Substitutions in an antibody Fv against an HMA domain-containing protein

The target was an HMA domain-containing protein, or possibly one domain of it: MSIEFQVPDMTCGHCVKTITGAVNQAAPGATVTVDLPTHRVTVTGADDADKIEDAIRDAGYQPLPV

The starting binder was an antibody Fv with a heavy chain (HC) and a light chain (LC): VH: QVQLVQSGAEVKKPGASVKVSCKGSGYNFEDSRIHWVRQAPGQRLEWIGEITIKALRARYNQKFKGRVTLTVDISASTAYMELSSLRSEDTAVYYCAREKKGIYAFDIWGQGTLVTVSS VL: DVVMTQSPLSLPVTPGEPASISCRSSQSLVTLSGKNLLNWYLQKPGQSPQLLIYGASNRASGVPDRFSGSGSGTDFTLKISRVEAEDVGVYYCMQTFGIIYTFGQGTKVEIK

The two are predicted to dock like this:
Amino acid sequence: MSIEFQVPDMTCGHCVKTITGAVNQAAPGATVTVDLPTHRVTVTGADDADKIEDAIRDAGYQPLPV
Amino acid sequence: QVQLVQSGAEVKKPGASVKVSCKGSGYNFEDSRIHWVRQAPGQRLEWIGEITIKALRARYNQKFKGRVTLTVDISASTAYMELSSLRSEDTAVYYCAREKKGIYAFDIWGQGTLVTVSS
Amino acid sequence: DVVMTQSPLSLPVTPGEPASISCRSSQSLVTLSGKNLLNWYLQKPGQSPQLLIYGASNRASGVPDRFSGSGSGTDFTLKISRVEAEDVGVYYCMQTFGIIYTFGQGTKVEIK
């Protein structure tokens, strides 16, 4: 099962590191895949989309469901 | 008591800048996001942007990008909005508001700051 | 941008009677977990806005139970079961789903 967001304001490598770190803290053991050209974050191995969404928002980014 | 207290009204000429302060008290200021919203006379509310205080990261409504800067002084529990290159259509009441974590809504609002831009 | 459309824009009411305000969004406001990122605010004359409803249907702290919110996706409703004189003001819906947060035009509720 995968949880997917588009994060339009994730525009650089530092953004990717920040968001990946925030998601890993919120969902330990989940796999986070980021595609920067499409601004997409995919999380597999997690079951709480609200917690992931909150983590991205707490990092200062706006996640949009895909 | 949880509150946001804003700086006083300002009168500015076109082309000038204004910086509005918003001091939070009665809660853990660092654990919140501060939003800025304006309301021109007779118009709807308009979102300007937000600052996520712990991340020190601002996001802006594209309409204002390039003219607005959001900052925070955590030790003073104060957020700031600076709007530059003022025009007459920037005449409005400017509000700060706290987003309560987890609900994505603005539960506490400042009293508003009237900014008047006139030549 | 997500366009928020309220109706009616003006709502004269008689105290003691119900009132209903509609808010429609140009796109769905539903998150992956099924939450609706739609809020309602009341701006009383001369005051700052105050939060009434968050997540489409949750009353904020201190809000009387005569206020209720409903709806999902793109269509949302705020109801006041029995309007009181203190309920006059402009009601706004707001979405926090999109990259830019947007408000409806407002619905002015006044005593007729």
């Amino acid at each position: 099962m995968s949880i997917e967001f588009q994060v339009p304001d994730m525009t650089c490598g530092h953004c990717v590191k920040t968001i990946t770190g925030a998601v890993n803290q919120a969902a330990p053991g989940a796999t986070v895949t980021v595609d920067l050209p499409t601004h997409r974050v995919t999380v597999t191995g997690a079951d709480d989309a609200d917690k992931i969404e909150d983590a991205i928002r707490d990092a200062g980014y706006q996640p949009l469901p895909v | 008591q949880v509150q946001l207290v804003q700086s006083g009204a300002e009168v500015k000429k076109p082309g000038a800048s204004v910086k509005v302060s918003c001091k939070g008290s009665g809660y853990n200021f660092e654990d919140s996001r501060i939003h800025w919203v304006r309301q021109a006379p007779g118009q709807r509310l308009e979102w300007i942007g937000e600052i996520t205080i712990k991340a020190l990261r601002a996001r802006y409504n594209q309409k204002f990008k390039g003219r607005v800067t959001l900052t925070v002084d955590i030790s003073a529990s104060t957020a700031y909005m600076e709007l530059s290159s003022l025009r007459s259509e920037d005449t409005a009441v400017y509000y700060c508001a706290r987003e309560k974590k987890g609900i994505y809504a603005f539960d506490i609002w400042g009293q508003g700051t009237l900014v008047t831009v006139s030549s | 941008d997500v366009v928020m459309t309220q109706s009616p824009l003006s709502l004269p009411v008689t105290p003691g009677e119900p009132a209903s305000i509609s808010c429609r969004s140009s796109q769905s406001l539903v998150t992956l977990s099924g939450k609706n990122l739609l809020n309602w605010y009341l701006q009383k004359p001369g005051q700052s806005p105050q939060l009434l409803i968050y997540g489409a249907s949750n009353r904020a702290s201190g809000v009387p139970d005569r206020f209720s919110g409903s709806g999902s996706g793109t269509d949302f409703t705020l109801k006041i079961s029995r309007v009181e004189a203190e309920d006059v003001g402009v009601y706004y819906c707001m979405q926090t789903f999109g990259i830019i947060y947007t408000f409806g035009q407002g619905t002015k509720v006044e005593i007729k």

Numbering runs sequentially along each chain, without an antibody scheme. Every structure and change in binding described here came from a computational prediction, and none was measured.

The modelled site included a helical stretch of the target, where acidic D50, E53, D54 and D58 surrounded R57, and the following loop from G60 to V66. Target F5, P8 and D9 lay alongside. The HC met the end of the helix and the start of the loop, while the LC covered the other end of the helix and the loop around target Q62 and P65. Each round began from the best design so far, the incumbent.

1. We begin with HC R33W/R59A. In CDR-H1, R33 had formed a salt bridge with target D58 and rested against target R57. In CDR-H2, R59 had lain against target Y61 and Q62, hydrogen bonding to the latter. The variant was predicted to bind far worse than the starting design, and it could not be placed reliably. Losing the arginines' polar contacts was a plausible cause, though their shares could not be separated.

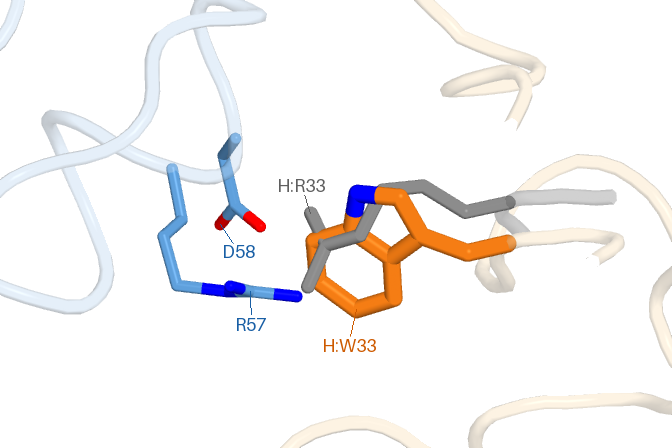
HC R33W is shown near target R57 and D58, with the old side chain gray, the new one orange and target residues blue. Dashes in these pictures mark polar contacts in a single prediction; the description keeps to bonds found in a majority of the models.

2. Next, HC A55M was paired with LC G98E. The alanine, in CDR-H2, had touched target A59, and the backbone of the glycine, in CDR-L3, had hydrogen bonded to target Q62. Computed binding went down sharply, leaving the new contacts uncertain. Either position may have lacked room for a long side chain.

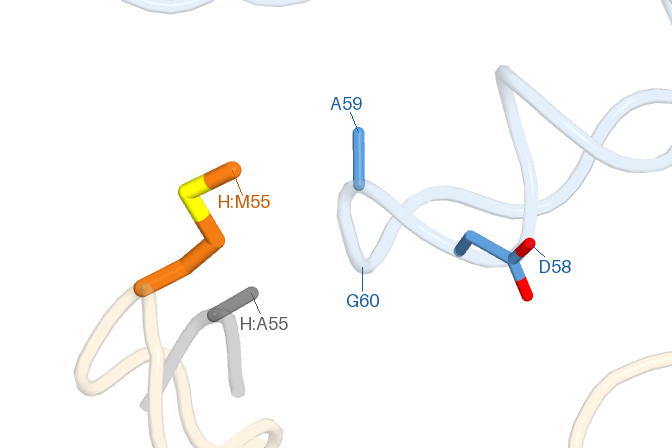
HC A55M is shown with target D58, A59 and G60.

3. HC G102D changed a CDR-H3 glycine that had no consistent contact with the target. Computed binding was essentially unchanged, and the incumbent stayed. The aspartate sat near target D54, where the like charges apparently carried little net cost.

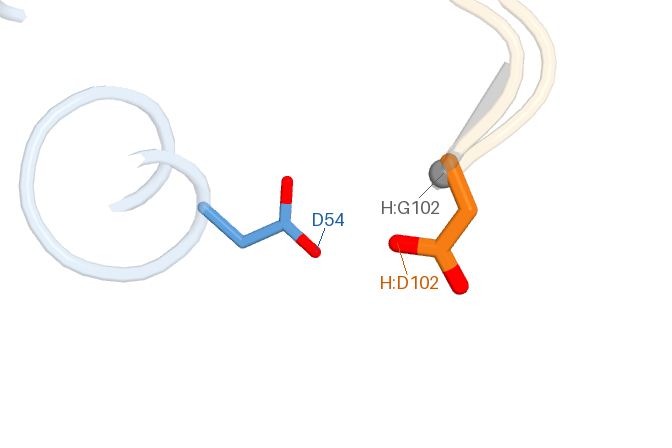
HC G102D is shown beside target D54.

4. In HC R33E/Y104E, glutamates replaced the arginine that bridged to target D58 and a CDR-H3 tyrosine that hydrogen bonded to target D54. Both had leaned on target R57. This pair was predicted to bind much worse. No dependable structure emerged, but trading those contacts for negative charges beside an acidic helix probably brought repulsion.

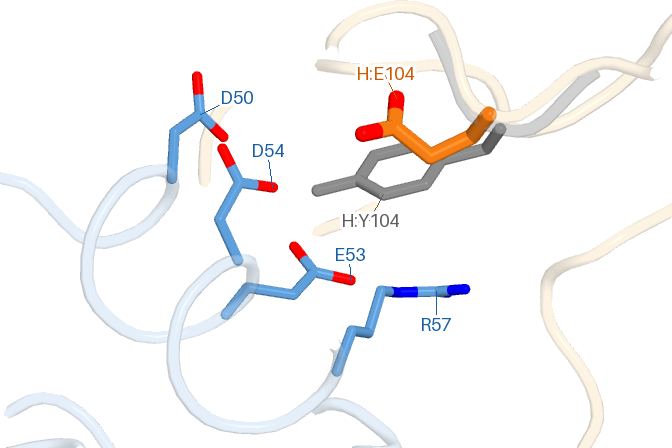
HC Y104E is overlaid on the incumbent's pose with target D50, E53, D54 and R57.

5. HC Y104L changed only the tyrosine that met target D54 and R57. Computed binding fell steeply, and the binder's position became uncertain. Leucine has neither a hydroxyl for the aspartate nor a flat ring to lay against the arginine, so hydrophobic bulk alone seemed insufficient.

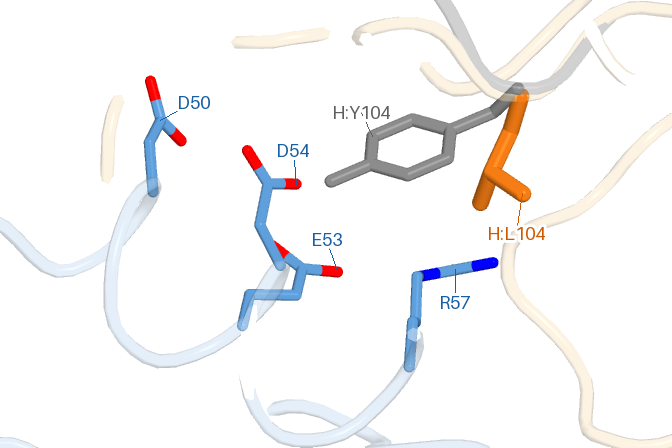
HC Y104L is laid onto the incumbent's pose near target D50, E53, D54 and R57.

6. HC R59L/Y104D altered that tyrosine again, along with the arginine lying against target Y61 and Q62. The result was predicted to bind far worse and gave no trustworthy geometry. Leucine could not supply the arginine's hydrogen bond, and aspartate would face target D54 with a like charge. Either could have hurt.

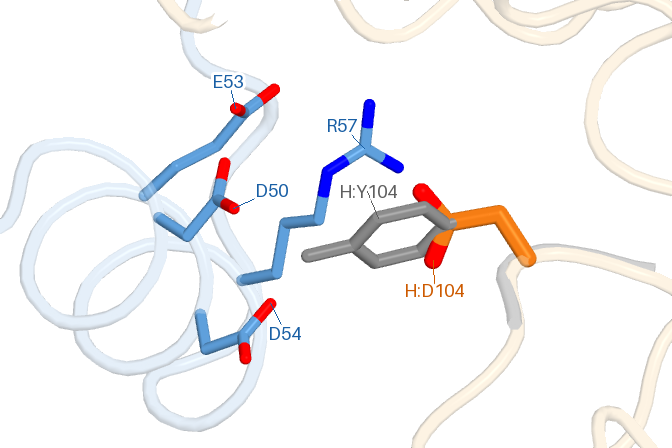
HC Y104D is superimposed on the incumbent's pose with target D50, E53, D54 and R57.

7. LC L37F/I99E replaced a CDR-L1 leucine without a lasting target contact and a CDR-L3 isoleucine that touched target P8 and Q62. Computed binding held about level, so neither substitution was kept. LC F37 reached target P65, while LC E99 still touched target P8 and made a backbone hydrogen bond to target Q62. Elsewhere, HC E50 gained a salt bridge with target R57, and LC T31 and L32 engaged target V66, but LC T96 and Y101 let go of target Q62. The gains and losses may have cancelled.

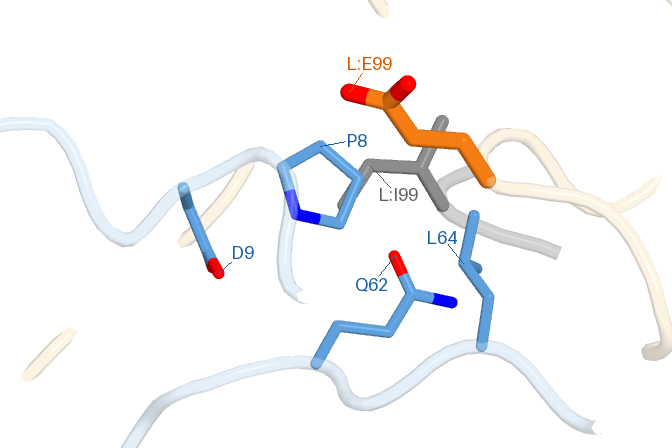
LC I99E is shown with target P8, D9, Q62 and L64.

8. HC A55F/R57F put aromatic rings into CDR-H2. HC A55 had touched target A59, and HC R57 had rested on target G60 and Y61 while hydrogen bonding to the backbone of that glycine. Computed binding dropped a long way, with no clear placement. Crowding at the alanine's position or loss of the hydrogen bond could have been responsible.

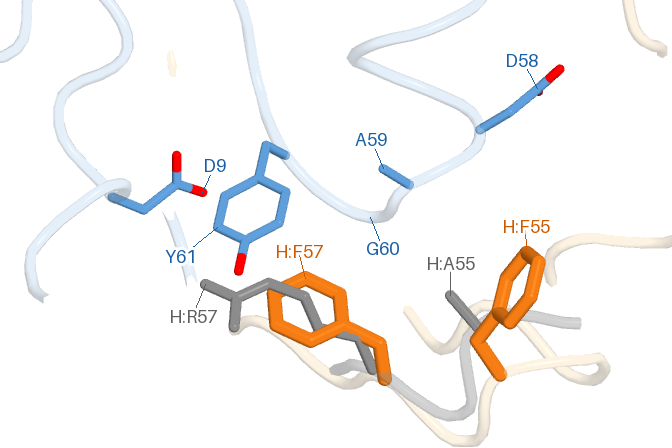
HC A55F/R57F is overlaid on the incumbent's pose near target D9, D58, A59, G60 and Y61.

9. HC R57V changed only the arginine that met target G60 and Y61. It was predicted to bind much worse. Its contacts could not be established, but a short, branched valine presumably lacked the reach, as well as the hydrogen bond donors, to engage the target backbone.

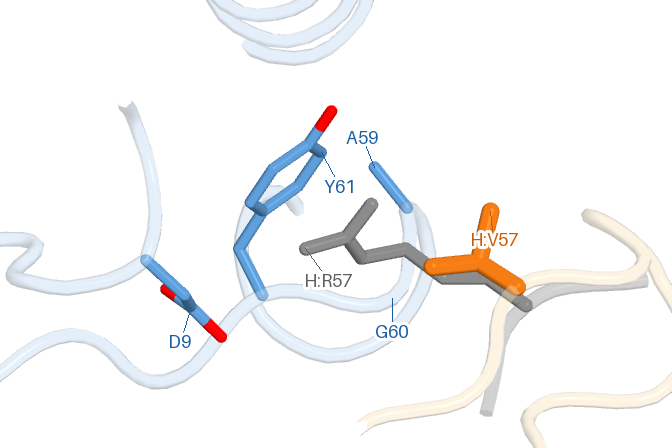
HC R57V is shown with target D9, A59, G60 and Y61.

10. This round combined HC T52Q with LC Y101S. The CDR-H2 threonine had nestled against target D58 and G60. The CDR-L3 tyrosine had hydrogen bonded to target R57 and Q62 and lain against the latter. Computed binding went far down, and the arrangement was unresolved. Glutamine may have been too long for its place, or serine too short to deliver its hydroxyl.

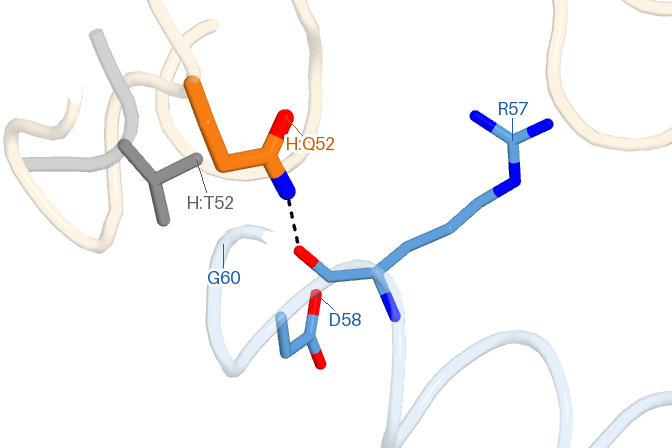
HC T52Q is shown near target R57, D58 and G60.

11. HC R57Y/R59G replaced the arginines that ran along target G60, Y61 and Q62. The variant was predicted to bind far worse and had no reliable structure. A likely reading was that CDR-H2 lost its hold on the target loop, with glycine perhaps adding unhelpful flexibility.

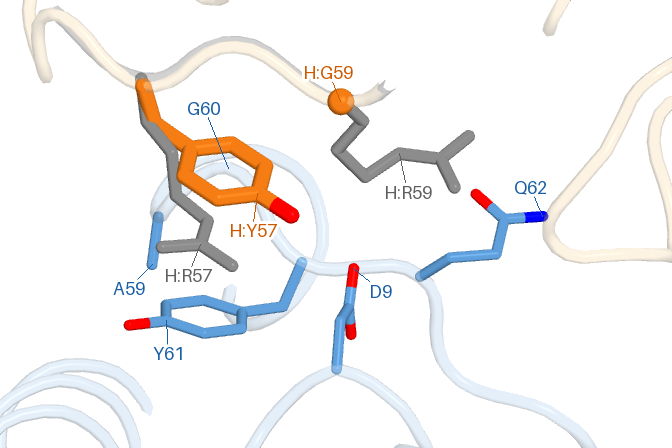
HC R57Y/R59G is laid onto the incumbent's pose with target D9, A59, G60, Y61 and Q62.

12. HC A55P came with LC F97Y. The alanine had contacted target A59, and the CDR-L3 phenylalanine had rested on target P65. Computed binding went down, though less steeply than in the preceding round. The new contacts were uncertain. Proline might have strained CDR-H2, or the added hydroxyl might have suited a nonpolar contact poorly.

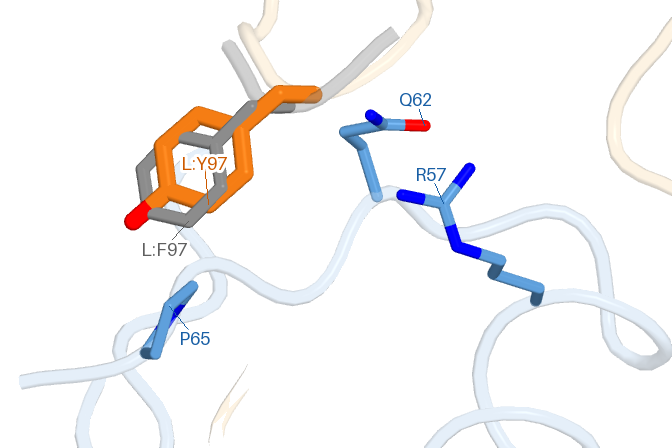
LC F97Y is shown with target R57, Q62 and P65.

13. LC G98R changed just the glycine whose backbone bonded to target Q62. It was predicted to bind much worse and could not be positioned with confidence. Glutamate here had also accompanied a large loss in round 2, so limited space or a need for glycine's backbone freedom seemed likelier than a charge effect.

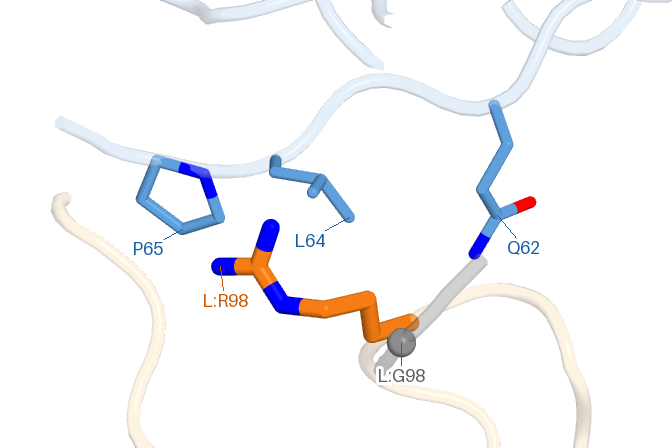
LC G98R is overlaid on the incumbent's pose near target Q62, L64 and P65.

14. HC R33N replaced the arginine that paired with target D58 and touched target R57. Computed binding fell heavily, without a dependable pose. Asparagine is polar but short and neutral, which suggested that this position needed reach and positive charge.

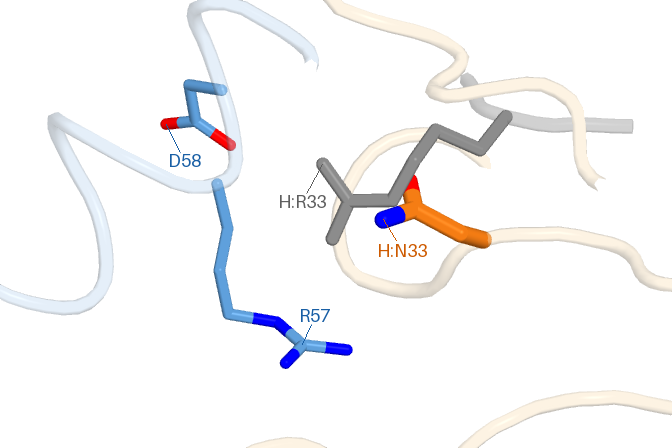
HC R33N is shown beside target R57 and D58.

15. HC Y104F was joined by LC S33Y. The tyrosine had hydrogen bonded to target D54 while lying against target R57, and the CDR-L1 serine had hydrogen bonded to target D50. The pair was predicted to bind far worse, and its geometry was unclear. The missing hydroxyl in the HC or the added bulk in the LC could each have explained it.

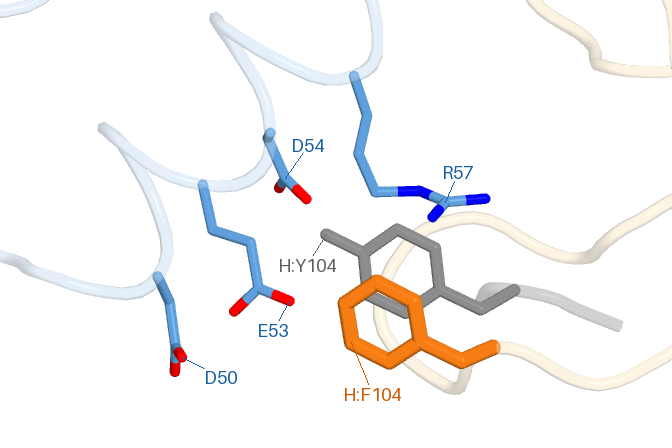
HC Y104F is shown with target D50, E53, D54 and R57.

16. LC F97L exchanged the phenylalanine on target P65 for a smaller hydrophobic residue. Computed binding went up, and this variant became the incumbent. The leucine kept the contact with target P65 and added a backbone hydrogen bond to target Q62. The smaller side chain probably let CDR-L3 settle more favorably against the target loop.

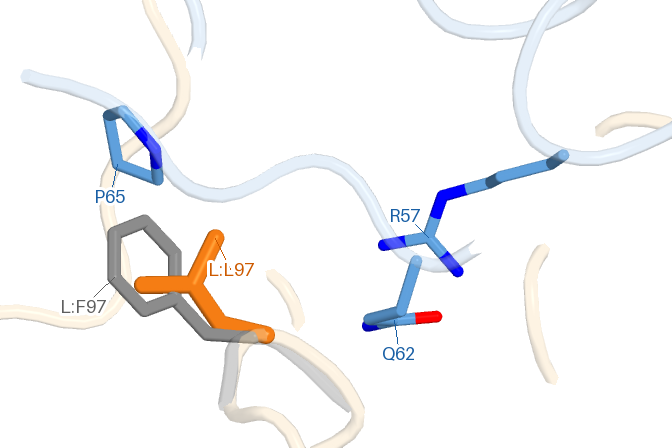
LC F97L is shown with target R57, Q62 and P65.

17. On that incumbent, HC G102D was combined with LC L37R. The glycine had no steady partner, and the leucine only grazed target R57. The variant was predicted to bind better, and both substitutions were kept. LC R37 formed a salt bridge with target E53, while HC D102 again sat near the like charge of target D54. Target R57 gained a salt bridge with HC E50 and came close to the positive HC R33 and R59. Hydrogen bonds from HC R59 to target Q62 and from the LC T96 backbone to target R57 were lost. Since HC G102D alone had changed little in round 3, the new arginine was the likelier contributor, although it was never tried by itself.

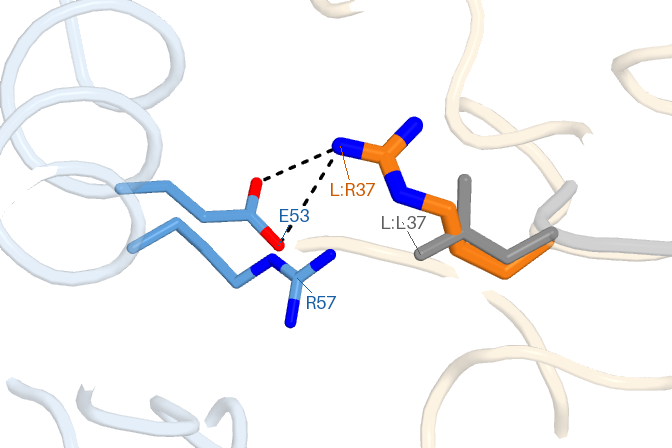
LC L37R is shown with target E53 and R57.

The best design overall carried HC G102D and LC L37R/F97L. It was predicted to bind far better than the start, with a confidently modelled interface: VH: QVQLVQSGAEVKKPGASVKVSCKGSGYNFEDSRIHWVRQAPGQRLEWIGEITIKALRARYNQKFKGRVTLTVDISASTAYMELSSLRSEDTAVYYCAREKKDIYAFDIWGQGTLVTVSS VL: DVVMTQSPLSLPVTPGEPASISCRSSQSLVTLSGKNRLNWYLQKPGQSPQLLIYGASNRASGVPDRFSGSGSGTDFTLKISRVEAEDVGVYYCMQTLGIIYTFGQGTKVEIK

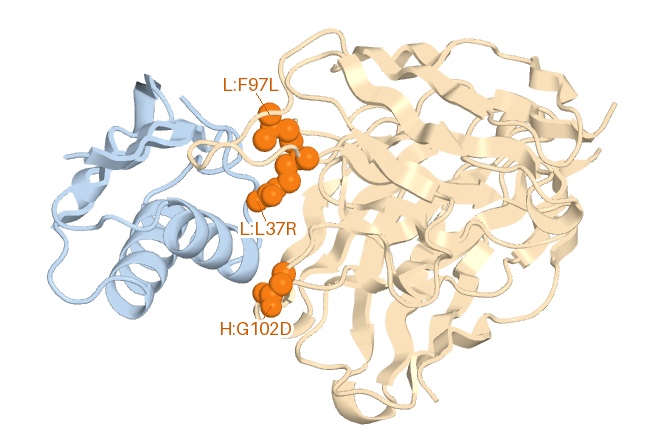
The whole final complex is shown with the target pale blue, the binder pale orange and the side chains that differ from the start as orange spheres.

So what did this target want from a binder? Along its acidic helix, the predictions favored positive charges and hydrogen bond donors: HC R33 for target D58, HC Y104 for target D54, and probably LC R37 for target E53, with LC S33 and K35 retained at target D50. Target R57 called for different partners, meeting the acidic HC E50 and E99, the ring of HC Y104 and a hydrogen bond from LC Y101.

Along the target loop, the predictions favored a long donor, HC R57, at target G60, with HC R59 retained beside target Y61. They also favored leucine at LC 97 against target P65 and glycine at LC 98, where the CDR-L3 backbone bonded to target Q62. The clearest things to avoid were shortening HC R33 or R57, removing the tyrosine at HC 104, and putting a large side chain at LC 98. Enlarging HC T52, HC A55 or LC S33 also looked risky, although that evidence came only from paired substitutions.